# Side-chain replacements in a nanobody against a MarR-family regulator

The target was a MarR-family DNA-binding transcriptional regulator from *Schwartzia succinivorans*.

Target sequence: MTSIIDFINYIGVKIMQDNLAIAHSFGCLHRNAKAYIVDACRAWNLTYSEYVLLLRLYEEEGRSQEELAAELDLDKAAITRSIQLLEQKNFLRRETDAKDKRRKHLFVTEYARTQQNELQDILGTWVEYLSEGISKSEQDIVVQALTKLAVRSGEADFIGNVRKRIRKEVKRS

Starting nanobody, numbered sequentially along the chain: QVQLQESGGGLVQAGGSLRLSCAASGSVSPDNARTWYRQAPGKQREWVATMFAGGIANYASSVEGRFTLSRDNAKNTVYLQMNSLKPEDTAVYYCNLAKGSKEYWGQGTQVTVSS

Folding the sequences together gives this model.
Amino acid sequence: MTSIIDFINYIGVKIMQDNLAIAHSFGCLHRNAKAYIVDACRAWNLTYSEYVLLLRLYEEEGRSQEELAAELDLDKAAITRSIQLLEQKNFLRRETDAKDKRRKHLFVTEYARTQQNELQDILGTWVEYLSEGISKSEQDIVVQALTKLAVRSGEADFIGNVRKRIRKEVKRS
Amino acid sequence: QVQLQESGGGLVQAGGSLRLSCAASGSVSPDNARTWYRQAPGKQREWVATMFAGGIANYASSVEGRFTLSRDNAKNTVYLQMNSLKPEDTAVYYCNLAKGSKEYWGQGTQVTVSS
Repeated sequence: MTSIIDFINYIGVKIMQDNLAIAHSFGCLHRNAKAYIVDACRAWNLTYSEYVLLLRLYEEEGRSQEELAAELDLDKAAITRSIQLLEQKNFLRRETDAKDKRRKHLFVTEYARTQQNELQDILGTWVEYLSEGISKSEQDIVVQALTKLAVRSGEADFIGNVRKRIRKEVKRS
Repeated sequence: QVQLQESGGGLVQAGGSLRLSCAASGSVSPDNARTWYRQAPGKQREWVATMFAGGIANYASSVEGRFTLSRDNAKNTVYLQMNSLKPEDTAVYYCNLAKGSKEYWGQGTQVTVSS
């Protein structure tokens, strides 16, 4: 680097490379986690969406279908189908709300309880394997940073807020 | 309403075989998964095996390779073929399924394996 202009350009190139690495890494992790989970869940005849929903029920039973759809970022059709298949597969049961007969509350069955540790271990094993060679301090930083990113990505009108930054930059120039 | 009826239990020597049946009646599809449990005296009920639609079955590690599920959709009946029976397989065997707001259980069938 022989000038201030060369240094500024170097920093800009480095920021773009980091942005691409972040986006690529998220895509790879998501796609490969999904493929692994689908393969591991064949013994239970579960799809990815069914597995994710079942894990949330293990954490907190009695939630409504609407609450779970919002938490899981699943569209209504996808969560409805997953609930129907999980019920047919003896993983959950539905209770009609006492005051609103259109509202259903979801509970795991005894069968689902007997499978809980092994099903939860599918995700835990994946994380443990990927974490080999990463120090505890690095893991803590990654968890903290990813949690902050996930919270912000879930804000109201996230897409609109991000799009506004593009429009402001274009108009300034 | 759903009713489940287990049958086929009995006394058998170690190494022998038994076939249990779980017949379902009432408003239940053959596509509903059917789960077998067992409970020995003084012990907690434990999962044995589950039959899903499409011929998919899952087994507890203690019985895998020795027990086999099959079904007859016309009779809405699931069978548990138990081979190479051991004294530790001695228990009351229960059939279960979930529908609506309830889990349904049969009355159980006794399996006794003598050494």

All structures and outcomes described here were predicted by computation, and none was measured in an experiment.

## 1. N96Y

With the starting design as parent, N96Y in CDR3 lowered predicted affinity for the target. The asparagine had hydrogen-bonded to target N90, whereas the tyrosine found no stable partner and the nanobody adopted a different pose. In this parent, the larger ring apparently could not stand in for that bond.

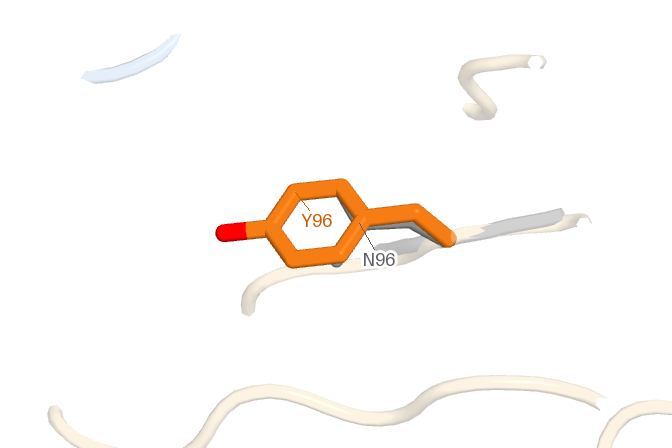
N96Y, with the old binder laid onto the new pose, the old side chain gray and the new one orange; target residues, blue in close-ups, are too distant to be drawn. In every panel, a dashed line is a polar contact in that particular model; the text counts only contacts that most of the models share.

## 2. N58I

N58I in CDR2 was likely a major setback. The asparagine had only grazed target A43, W44, Y111 and Q115, yet the variant could not be placed reliably on the target. Such light contacts did not explain so large a loss.

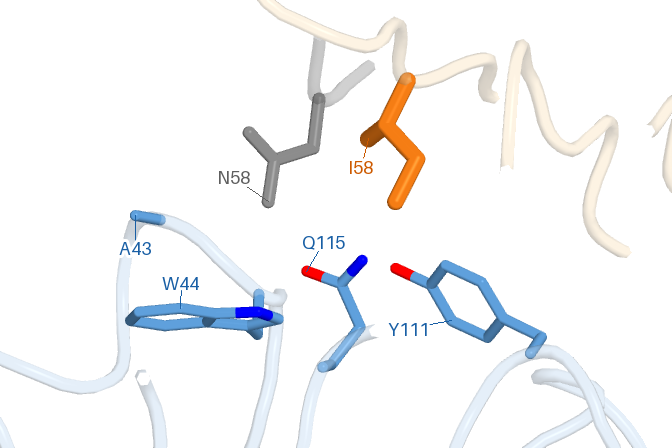
N58I beside target A43, W44, Y111 and Q115.

## 3. A98Y

A98Y in CDR3 yielded a binder predicted to grip the target about as firmly as the parent, and it was not retained. The backbone of A98 had hydrogen-bonded to target N90. The tyrosine lay against target V151, R152 and E155 in a different pose, so the tie did not show that the original site could accommodate a ring.

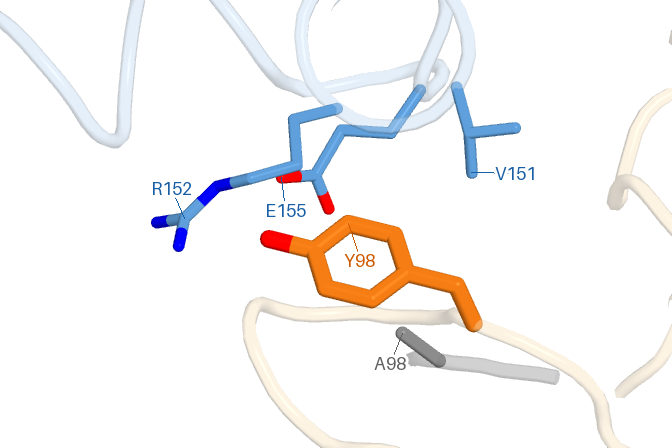
A98Y with target V151, R152 and E155, the old binder laid onto the new pose.

## 4. A33S

Relative to the parent, A33S in CDR1 reduced predicted affinity. The alanine had rested against target K89 and formed a backbone-to-backbone hydrogen bond with Q88. The serine instead met target V151 in an altered pose, suggesting that a hydroxyl suited this close backbone approach poorly.

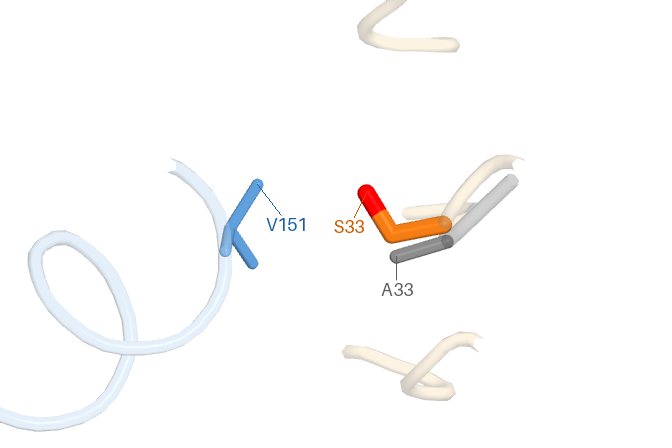
A33S with target V151, the old binder superimposed on the new pose.

## 5. D31Y and S101I

Combining D31Y in CDR1 with S101I in CDR3 was likely a setback. In the parent, D31 had brushed target Q88 and S101 had leaned on target E95. The variant changed pose, leaving Y31 without a persistent contact and I101 just within reach of target R152 and E155. Neither replacement could be blamed individually.

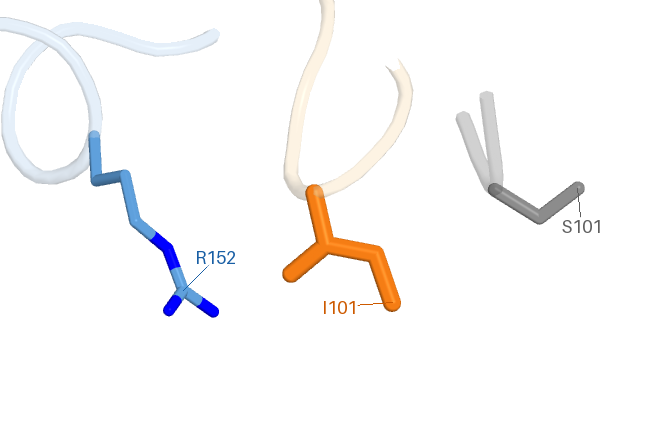
S101I with target R152, the old binder laid onto the new pose.

## 6. F52P

F52P in CDR2 yielded a binder expected to grip far less firmly than the parent. The phenyl ring had nestled among target W44, N45, K89, F91 and Y111, and with proline no dependable pose emerged. Losing a broad ring from this aromatic-rich patch was a plausible cause, although proline may also have distorted the backbone.

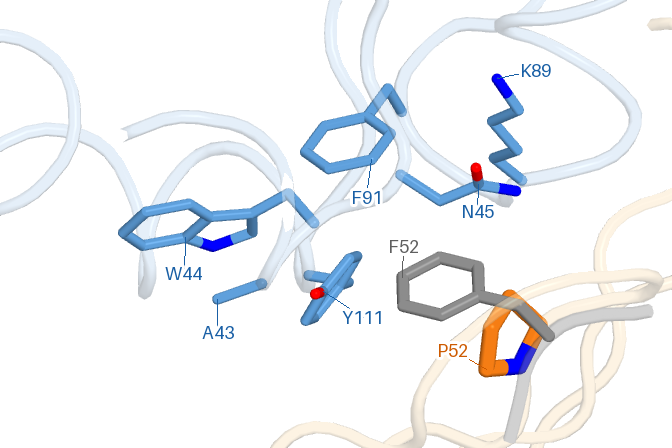
F52P among target A43, W44, N45, K89, F91 and Y111.

## 7. S101E

With the parent as the baseline, S101E raised predicted affinity, and this variant became the new parent. Glutamate preserved the serine's packing against target E95 and added hydrogen bonds to the backbone and side chain of target T96. Its greater length probably brought the carboxylate to donors that serine could not reach.

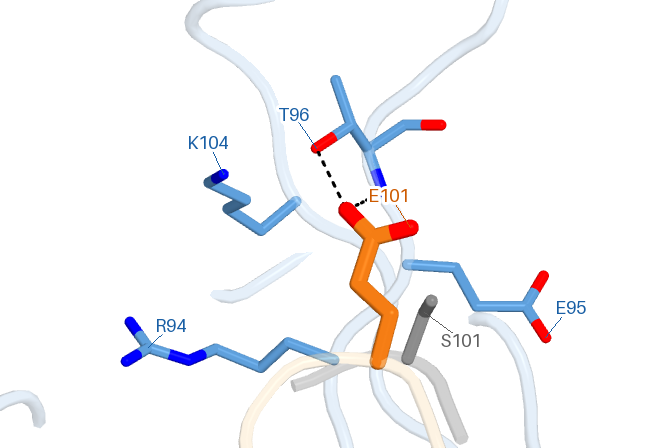
S101E beside target R94, E95, T96 and K104.

## 8. F52Y

F52Y was likely an improvement and was carried forward with S101E. Tyrosine kept the ring's contacts with target W44, N45, K89, F91 and Y111 while gaining a hydrogen bond to Y111. The benefit seemed to come from adding a polar group without sacrificing aromatic packing.

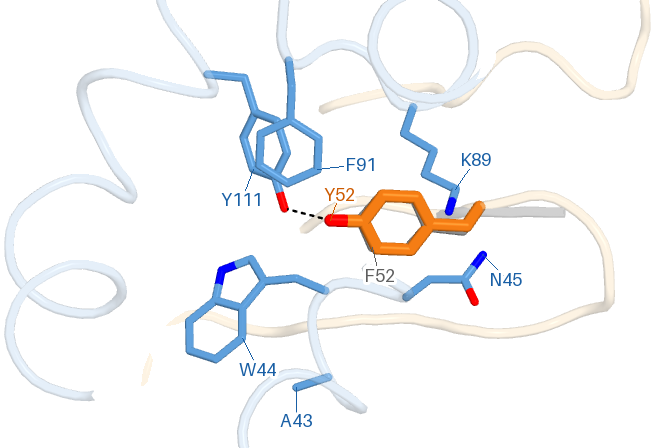
F52Y among target A43, W44, N45, K89, F91 and Y111.

## 9. I56L

I56L in CDR2 gave a binder modelled to hold the target about as firmly as the parent, and it was not kept. Both isomers sat against target N45, a contact that appeared insensitive to where the side chain branched.

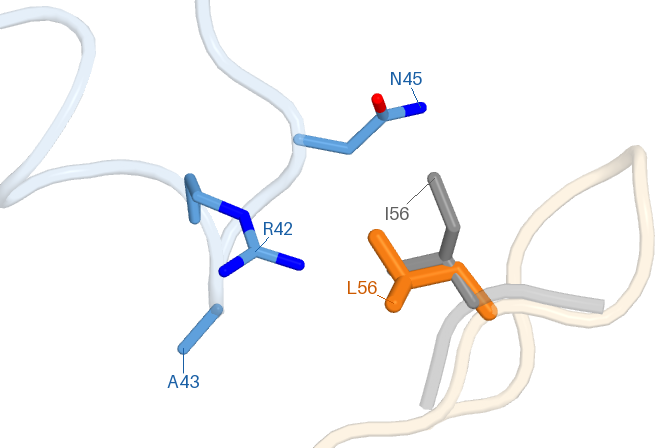
I56L near target R42, A43 and N45.

## 10. D31E and N96T

Against the parent, D31E with N96T lowered computed affinity. E31 turned a glancing contact with target Q88 into packing, but threonine at binder position 96 lost the hydrogen bond to target N90 and scarcely reached it. Binder E103 also came near the like-charged target E110. The weakened N90 contact or this repulsion may have outweighed the new packing, although the variant did not separate them.

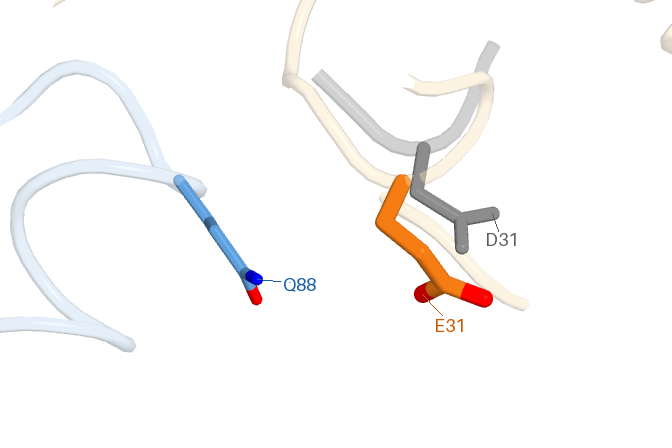
D31E beside target Q88.

## 11. N32Q and N96Y

N32Q in CDR1 together with N96Y was likely an improvement, and both replacements entered the parent. N32 had merely skimmed target Q88. The longer glutamine packed against it and hydrogen-bonded to target N90 and the backbones of E87 and Q88. At binder position 96, tyrosine exchanged the hydrogen bond to N90 for packing against target N90 and Y111.

The surrounding interface also adjusted. Binder A33 gained packing and a backbone hydrogen bond with target N90. In the framework, Y37 gained a hydrogen bond to target T114 but stopped packing against E110, while W47 lost its packing against T114.

N96Y alone had been unfavorable in the starting design. One interpretation was that Q32 took over hydrogen bonding to N90, freeing position 96 to carry a ring. However, N32Q was never tested alone, and the parent had meanwhile acquired S101E and F52Y, so the credit could not be divided.

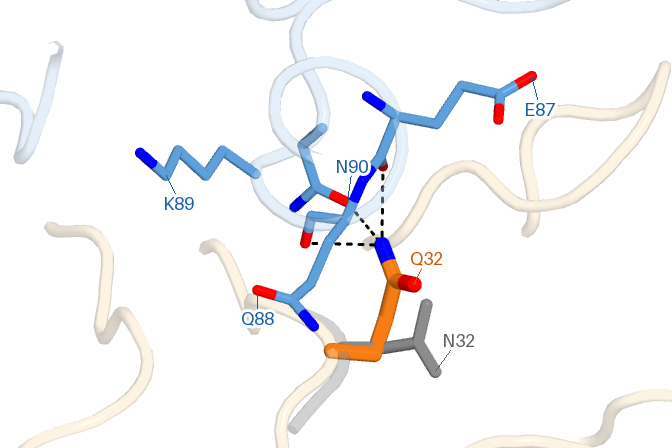
N32Q beside target E87, Q88, K89 and N90.

## 12. R34G and E103L

R34G in CDR1 with E103L in CDR3 yielded a binder predicted to grip far less firmly than the parent, with no trustworthy pose. R34 had made only marginal contact with target N90. E103 had packed against target R93 and T109, formed a salt bridge with R93 and hydrogen-bonded to the backbone of E110, despite that residue's like charge. Leucine could supply neither polar interaction, and glycine may also have loosened CDR1.

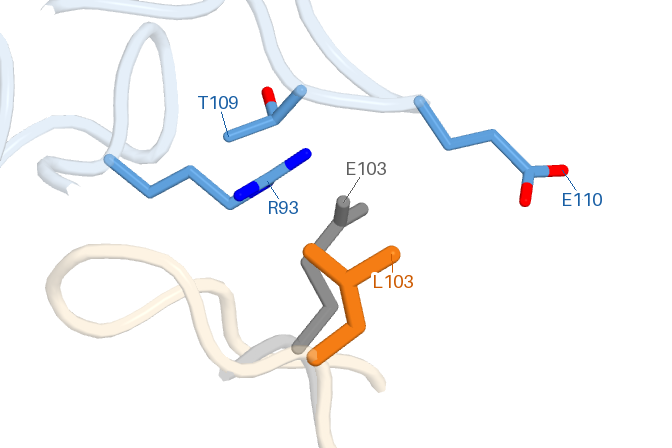
E103L with target R93, T109 and E110, the variant laid onto the parent's pose.

## 13. E103A

Compared with the parent, E103A sharply lowered predicted affinity and left the binding pose uncertain. This variant isolated position 103, removing the carboxylate that engaged target R93 and the E110 backbone, along with the reach to pack against T109. These interactions seemed worth much more than any relief from repulsion by E110.

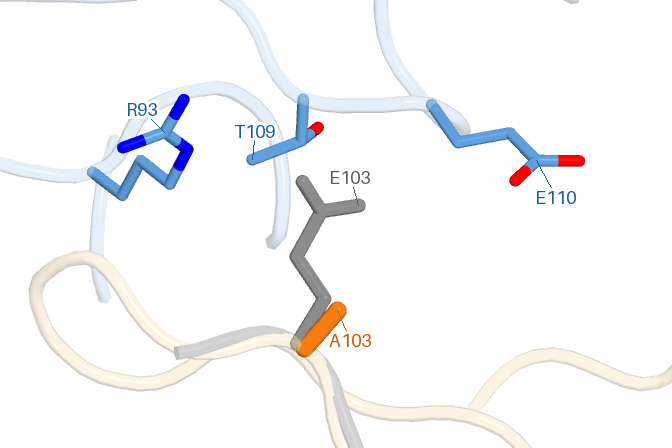
E103A with target R93, T109 and E110, the variant superimposed on the parent's pose.

## 14. Y52R

Y52R was likely a severe setback. Tyrosine had occupied the patch formed by target W44, N45, K89, F91 and Y111, whereas arginine gave no reliable complex. As with proline, the aromatic ring was lost, and a positive charge near target K89 may have added to the cost.

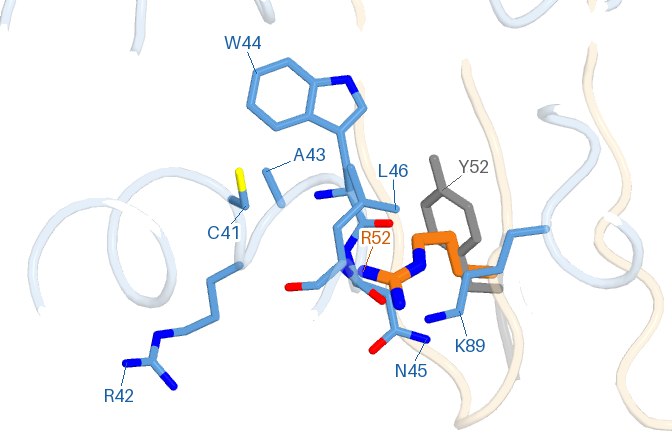
Y52R with target C41, R42, A43, W44, N45, L46 and K89, the variant laid onto the parent's pose.

## 15. A53Y and Y96I

A53Y in CDR2 with Y96I produced a binder expected to hold the target far less firmly than the parent. Like the alanine, Y53 only grazed target N45, adding a faint contact with Q88. I96 hardly reached target N90 and lost the ring's packing against Y111.

Binder Y37 and W47 regained their packing against target E110 and T114, respectively, but Y37 lost its hydrogen bond to T114 and binder A33 its packing against N90. This partial reversal of variant 11 hinted at a role for position 96, although a penalty from A53Y could not be excluded.

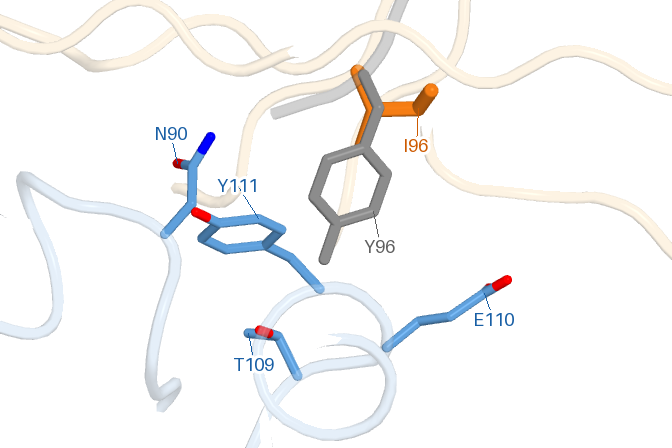
Y96I beside target N90, T109, E110 and Y111.

## The final design and the target's preferences

The best design was variant 11, carrying N32Q, F52Y, N96Y and S101E. It was predicted to bind far better than the starting nanobody, through a confidently modelled interface.

Final sequence: QVQLQESGGGLVQAGGSLRLSCAASGSVSPDQARTWYRQAPGKQREWVATMYAGGIANYASSVEGRFTLSRDNAKNTVYLQMNSLKPEDTAVYYCYLAKGEKEYWGQGTQVTVSS

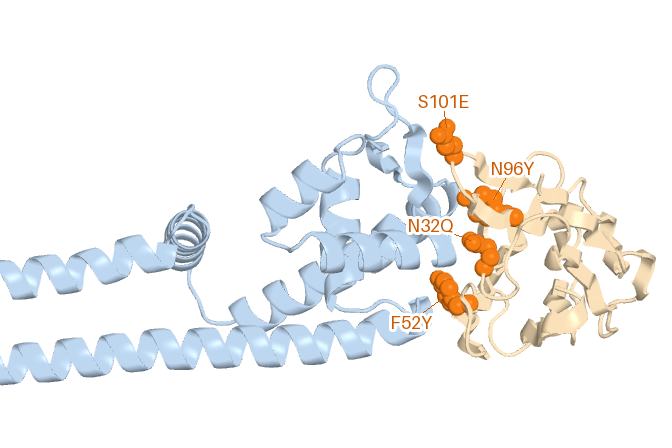
The final complex, with the target pale blue, the binder pale orange and side chains that differ from the start as orange spheres.

The predictions favored an aromatic ring at binder position 52, preferably tyrosine, against the target patch around W44, F91 and Y111. They favored glutamate at 101 to reach target T96, and at 103 to engage target R93 and the E110 backbone. Around target Q88 and N90, they preferred Q32 and Y96 as a pair, with alanine retained at 33. Framework residues Y37, R45, W47 and W105 contacted the target stretch from E110 to Q115 but were never varied, while position 56 accepted either isoleucine or leucine.

The predictions argued against removing the ring at 52 or the carboxylate at 103, and against serine at 33 or isoleucine at 58. Variants with β-branched residues at 96 also fared poorly, although each carried a second replacement. Overall, they favored side chains that added hydrogen bonds while preserving the packing already at their position.